The target is venom protein 59.1 from Lychas mucronatus.

Target sequence: EQECNCDKSCEPVKDCTFGTAMDKCGCCEVCAVGIGHFCGKFFNNAVCAEGLKCAKLGEGADGEALEICLRA

Starting antibody Fv, with heavy chain (HC) and light chain (LC) each numbered sequentially: VH: QVELVQSGAEVKKPGESLKISCKGSGYTETNSVIGWVRQAPGKGLEWMGIININNGRTRYSPSFQGQVTISADKSISTAYLQWSSLKASDTAMYYCARYSPDKNGGVLEYWGQGTLVTVSS VL: DIALTQPASVSGSPGQSITISCTGTSSDIERYFSLSWYQQHPGKAPKLMIYEVSKRPSGVSNRFSGSKSGNTASLTISGLQAEDEADYYCSSAVLNNGKIVFGGGTKLTVL

Here is the predicted structure of the unmutated complex.
């Protein structure tokens, strides 16, 4: 489990097809991903666009979830 | 242009180990998800599992969990599929495919040419 | 036991339209997310023809179309040509099962 640290500077966001969201730690604004896209830990903590949730397709044998963005 | 190039055909005996490769080019390397698909002779396509090359995270089909190892070397944009001990039933064509970066996560848009693995005594 | 069922073969004549079905074994079709269709010629890798039920990727002829009714998805090929002779697979992610499935495949013969 990574500890959140907002001391880092944020990369600028531009050309966000699915809009923006705050990253997992609430530190930086990032481009969101859209419906059906991979999200969560499998996809480098990608955050789903407004109105979507990062949903698990089930549990892997190694305890890791494969997650995609679905309607909330 | 996206290209996936797989290692060449293999002829092996039961019990031998094998590691085959899938090298990608023509796309951004920061978040590439590669799947492996098996096709036994005269049979249909079977999803084996996936890997995010950037972080090494994997998900296996239950049918293949513990039977193969999926791994990657992100420095050379390459995914691997390997067996520690091949069986005759592993004879098949093996494809790698890249999940679409701009479509949803169920879409295998780009495919390698395939690697034929033949296991016979 | 979540699967996708396809007819083993279909056939048609040049210029006609044909439809290939893909039926989920669960009556709740909403469990089948992101339904796609793939074409495979002998000795070649599969090629994506349809994604998200009905969308075509760039470079795929508009003779190929996809639809869904109930728990059955359909791939329709209009203006059938000899080059369309191939195997066709549907595929879906299955929600809450954590796996991706392919249908058994359908051999299309152009007579």
């Amino acid at each position: 489990e990574q500890e959140c640290n907002c001391d880092k500077s944020c990369e600028p966001v531009k050309d966000c097809t699915f809009g923006t969201a705050m990253d997992k730690c609430g530190c930086c604004e990032v481009c969101a991903v859209g419906i059906g896209h991979f999200c969560g830990k499998f996809f480098n903590n990608a955050v789903c666009a407004e109105g979507l949730k990062c949903a698990k397709l089930g549990e892997g044998a190694d305890g890791e979830a494969l997650e995609i963005c679905l309607r909330a | 242009q996206v290209e996936l190039v797989q290692s060449g055909a293999e002829v092996k005996k039961p019990g031998e180990s094998l590691k085959i490769s899938c090298k990608g080019s023509g796309y951004t390397e920061t978040n590439s998800v590669i799947g492996w698909v098996r096709q036994a002779p005269g049979k249909g396509l079977e999803w084996m599992g996936i890997i995010n090359i950037n972080n090494g995270r994997t998900r296996y089909s239950p049918s293949f969990q513990g039977q193969v190892t999926i791994s990657a070397d992100k420095s050379i944009s390459t995914a691997y599929l390997q067996w520690s001990s091949l069986k005759a039933s592993d004879t098949a064509m093996y494809y790698c495919a890249r999940y679409s970066p701009d479509k949803n996560g169920g879409v295998l848009e780009y495919w390698g040419q395939g690697t034929l693995v033949t296991v016979s005594s | 036991d979540i699967a996708l069922t396809q007819p083993a073969s279909v056939s048609g004549s040049p210029g006609q339209s044909i439809t290939i079905s893909c039926t989920g074994t669960s009556s709740d079709i909403e469990r089948y997310f992101s339904l796609s269709w793939y074409q495979q010629h002998p000795g070649k890798a599969p090629k994506l023809m349809i994604y998200e039920v009905s969308k075509r990727p760039s470079g795929v002829s508009n003779r190929f179309s996809g639809s869904k009714s109930g728990n059955t998805a359909s791939l329709t090929i209009s203006g059938l040509q000899a080059e369309d002779e191939a195997d066709y697979y549907c595929s879906s992610a299955v929600l809450n099962n954590g796996k991706i499935v392919f249908g058994g495949g359908t051999k299309l013969t152009v007579l």

All structures and binding changes here are computed predictions, not measurements.

The first step, HC V33A with HC R57K, is predicted to be about neutral for binding. In CDR-H1, valine rests against target F38, F42 and F43, while alanine reaches only F43. In CDR-H2, lysine keeps arginine's packing against target K41 and F42 but drops its salt bridge to E64. New hydrogen bonds from HC T30 and N31 to target N44 and F43 may offset these losses. The starting design remains the current lead.

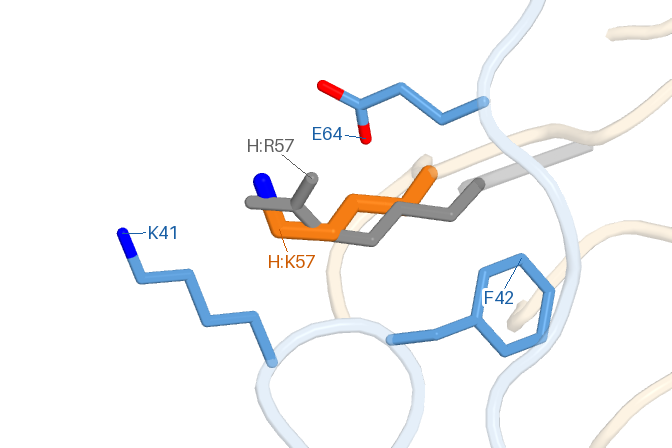
HC R57K beside target K41, F42 and E64, with the old side chain gray, the new one orange and target residues blue. Here and below, any dashes link polar atoms that lie close in one sampled model; a bond that most other predictions lack is treated as absent in the text.

According to the prediction, HC R57F plus LC L95Y makes the binder no better or worse at holding the target. Phenylalanine still lies against target K41 and F42 but has no charge to pair with E64. The larger tyrosine in CDR-L3 settles onto target L57 and L70, which leucine only grazed. Extra packing may balance the lost salt bridge, and neither swap is kept.

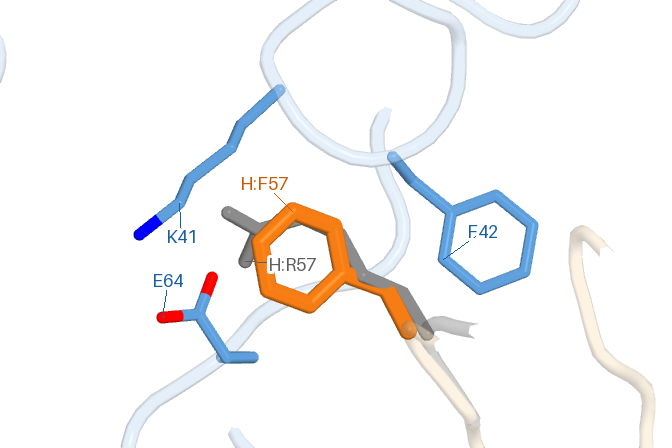
HC R57F with target K41, F42 and E64.

The HC N104P/G105P variant probably underperforms the current lead in modelled binding. Both CDR-H3 prolines touch target G36, and HC P105 also reaches target H37, F38 and I68. However, the backbone hydrogen bond between HC G105 and target G36 disappears. Proline lacks an amide hydrogen and restricts loop shape, which could cost more than the packing returns. The pair is dropped.

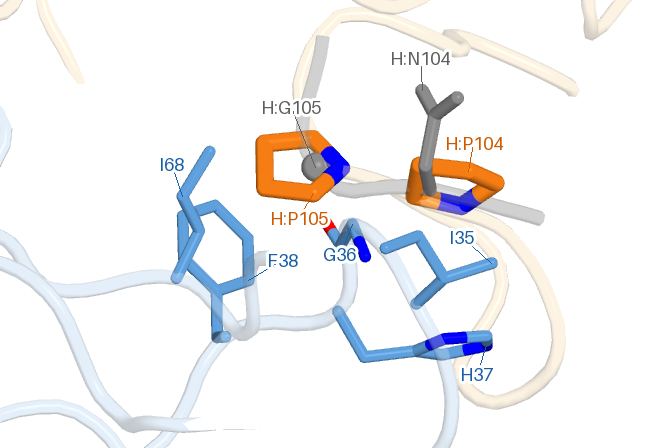
HC N104P and G105P with target I35, G36, H37, F38 and I68.

HC V33A alone is computed to be favorable for binding. Alanine again gives up target F38 and F42 while keeping F43, and HC N31 gains a hydrogen bond to the target F43 backbone. A smaller side chain may let CDR-H1 sit more comfortably against these rings. Comparison with the first step suggests that HC R57K cancelled the benefit there. This variant becomes the current lead.

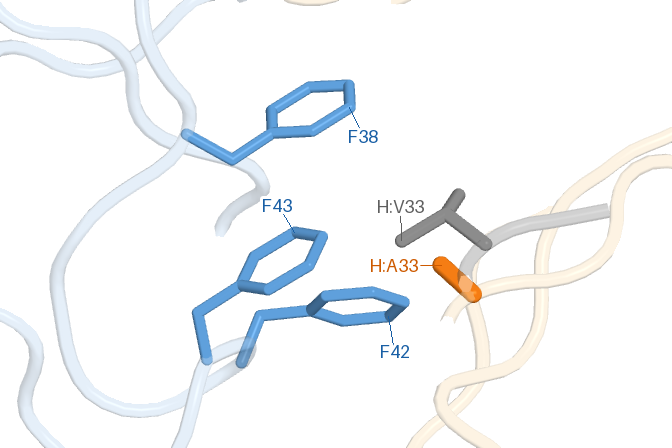
HC V33A with target F38, F42 and F43.

The model says HC P101N makes the binder worse at holding the target. The backbone of this CDR-H3 proline hydrogen-bonds to target H37, whereas asparagine merely brushes H37 and F43. HC A33 also comes off target F43, and HC I50 off target L66. Proline may be steadying a useful loop shape in this background, and it stays.

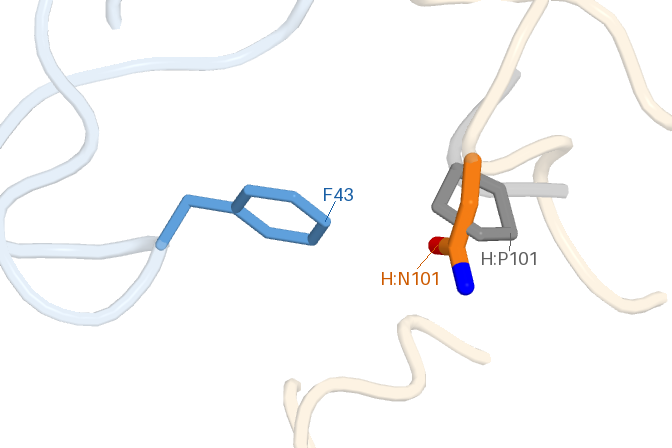
HC P101N with target F43.

With HC N54D and K103I, predicted binding outperforms the current lead. HC N54 has only a faint contact with target N44 in the lead, while aspartate forms a hydrogen bond, as suits a carboxylate facing an amide. HC N31 also gains packing against target N44. HC position 103 just skims target H37 as either lysine or isoleucine. The step cannot apportion credit, and both swaps carry forward.

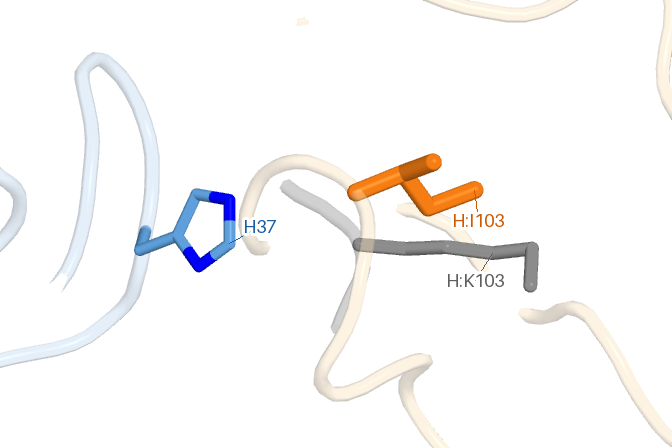
HC K103I with target H37.

Pairing HC G106T with LC N96S is expected to be unfavorable for binding. Threonine adds packing and a backbone hydrogen bond to target G36, where glycine had no lasting contact. Serine, though, loses the backbone hydrogen bond that LC N96 made with target L57. Packing also goes from HC I50 on target L66 and HC N52 on target F42, so the losses may outweigh the local gain. Neither swap is adopted.

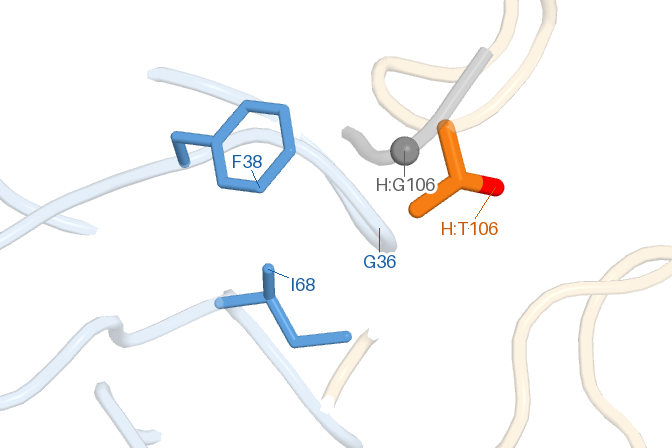
HC G106T with target G36, F38 and I68.

By the prediction, HC N104R leaves the binder slightly worse at holding the target. Asparagine sits against target G36, while the longer arginine packs and hydrogen-bonds with H37 instead. Meanwhile HC P101 loses its backbone bond to target H37, and LC F33 leaves target G36. The new contacts seem to displace existing ones, and the lead keeps asparagine.

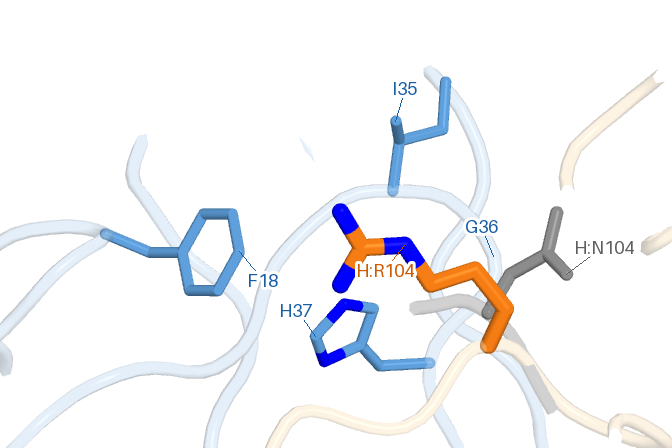
HC N104R with target F18, I35, G36 and H37.

The HC G56S/P101N variant falls slightly short of the current lead in computed binding. HC position 56 makes no persistent target contact either way. At HC 101, asparagine again loses the backbone bond to target H37, and HC A33 and I50 again release target F43 and L66. That repeat points toward HC P101N as the cause. The lead is unchanged.

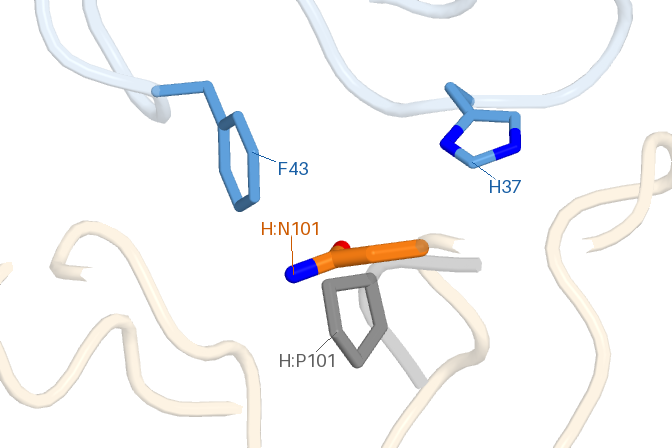
HC P101N with target H37 and F43.

HC D102L with LC L95Y is slightly unfavorable for predicted binding. HC position 102 stays on the fringe of target F18 and H37, so leucine finds little to bury itself against. Tyrosine packs against target L57, which LC L95 already does in this lead. LC F33 loses target G36, but HC N104 gains hydrogen bonds to the target backbone nearby, so the contacts don't clearly explain the dip. Both swaps are set aside.

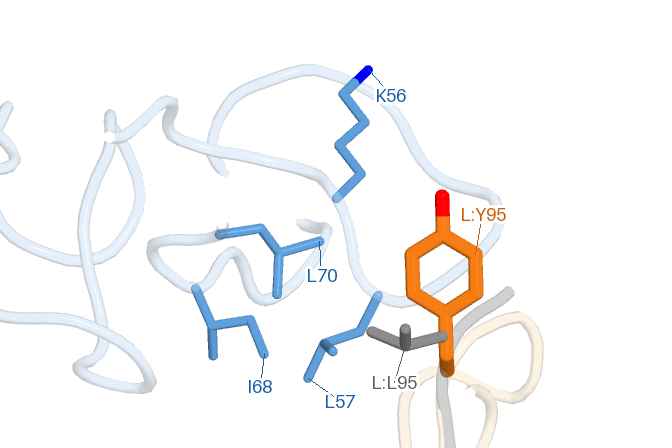
LC L95Y with target K56, L57, I68 and L70.

According to the model, HC P101D plus the reversion HC I103K makes the binder worse at holding the target. Aspartate loses proline's backbone bond to target H37, and HC A33 slips off target F43. Lysine grazes target F18 where isoleucine grazed H37. The damage resembles that seen with HC P101N, although the reversion may contribute. The current lead stands.

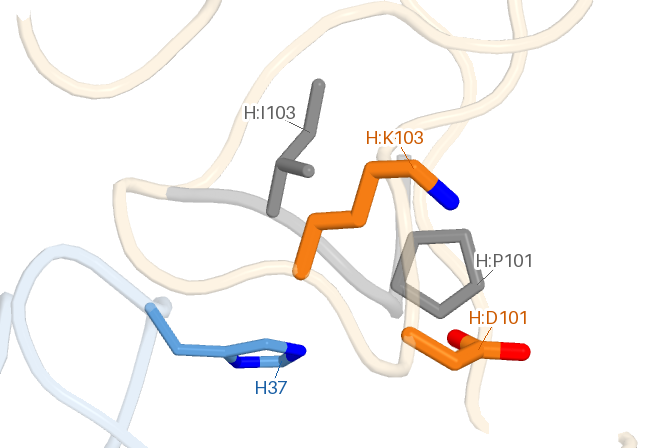
HC P101D and I103K with target H37.

The modelled binding of the HC T58M/LC F33L variant underperforms the current lead. HC position 58 hardly meets target F42 before or after. In CDR-L1, phenylalanine spans target G36, I68 and L70, but leucine covers only I68 and L70. A flat ring plausibly fits better against the exposed backbone of a glycine. HC R57, next to the methionine, also loses its hold on target G63, so either swap could be responsible. Neither is retained.

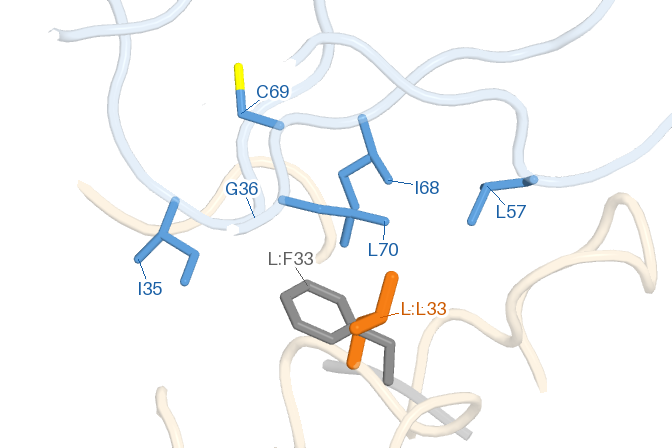
LC F33L with target I35, G36, L57, I68, C69 and L70.

HC I50L with HC N52Y is predicted to be strongly unfavorable for binding. In the lead, HC I50 nestles against target F38 and L66, while HC N52 packs against target F42 and hydrogen-bonds to its backbone. The variant cannot be placed reliably on the target, so there are no new contacts to interpret. Tyrosine may be too bulky here, or leucine's different branching may spoil the fit. The pair is discarded.

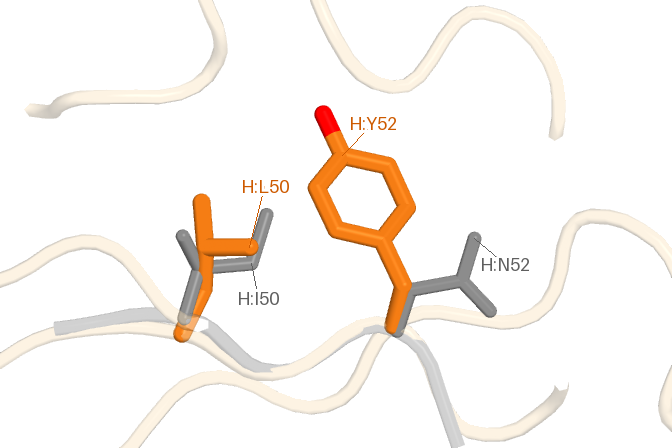
HC I50L and N52Y, with the old binder laid onto the new pose and no target residue close enough to draw.

The HC P101N/LC A93L variant outperforms the current lead in predicted binding. LC A93 has no stable target contact, whereas leucine reaches the hydrophobic side chain of target I68. LC N96 gains a backbone hydrogen bond to target G58 as LC G98 loses one to target L57. This time HC N101 keeps the backbone bond to target H37. Since HC P101N hurt on its own in an earlier lead, leucine is the likelier source of the gain, though it is never tested alone. Both swaps enter the lead.

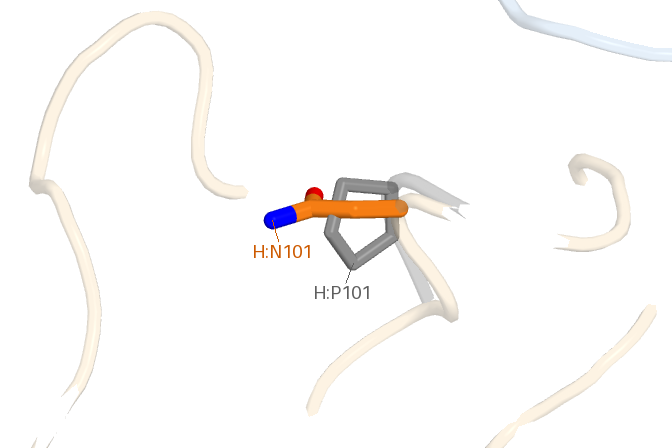
HC P101N, with no target residue near enough to draw.

The prediction has HC N31M making the binder worse at holding the target. Asparagine packs against target F43 and N44, hydrogen-bonding to the F43 backbone and to N44. Methionine cannot reproduce that amide chemistry and makes no sustained contact. HC D54 also loses its bond to target N44, suggesting that these polar contacts support one another. Asparagine stays.

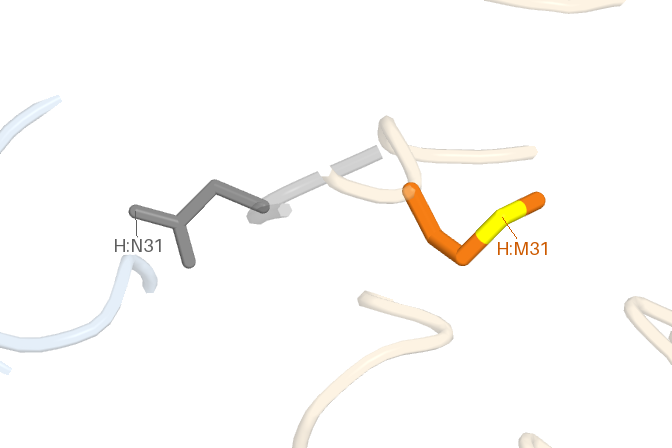
HC N31M, with the old binder overlaid on the new pose and no target residue within drawing range.

The best design overall carries HC V33A, N54D, P101N and K103I plus LC A93L, and its predicted binding is far better than the start's.

Final sequence: VH: QVELVQSGAEVKKPGESLKISCKGSGYTETNSAIGWVRQAPGKGLEWMGIINIDNGRTRYSPSFQGQVTISADKSISTAYLQWSSLKASDTAMYYCARYSNDINGGVLEYWGQGTLVTVSS VL: DIALTQPASVSGSPGQSITISCTGTSSDIERYFSLSWYQQHPGKAPKLMIYEVSKRPSGVSNRFSGSKSGNTASLTISGLQAEDEADYYCSSLVLNNGKIVFGGGTKLTVL

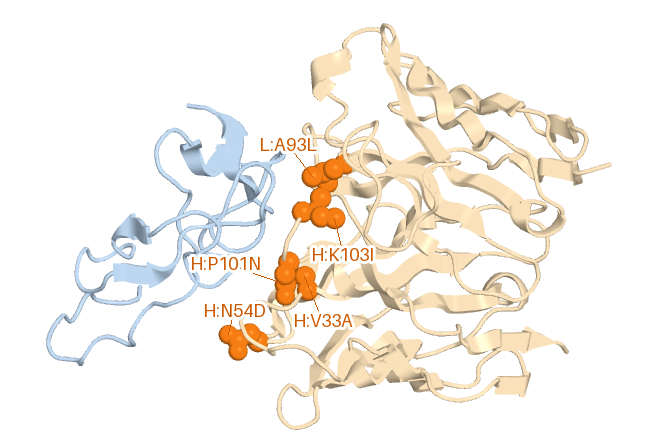
The whole final complex, with the target pale blue, the binder pale orange and side chains that differ from the start as orange spheres.

The predictions favor a binder that fits closely around target F38, F42 and F43 while hydrogen-bonding to the adjoining backbone and N44. That means a small residue at HC 33, hydrophobic packing from HC I50 and Y99, and compact polar side chains at HC N31, N52, D54 and N55. HC R57 and R59 add long side chains that lie against target F42 and bond to the backbone of the target loop from E59 to E64.

At target G36 and H37, the model favors backbone hydrogen bonds from CDR-H3, with glycine at HC 105. At HC 101, keeping the bond to target H37 seems to matter more than having proline. The hydrophobic patch of target L57, I68 and L70 suits an aromatic at LC 33 and leucines at LC 93 and 95.

The predictions argue against methionine at HC 31, the HC I50L/N52Y pair and, less firmly, arginine at HC 104 or paired prolines at HC 104 and 105. On this target, extra packing is generally not expected to pay when it costs a backbone hydrogen bond that nothing replaces.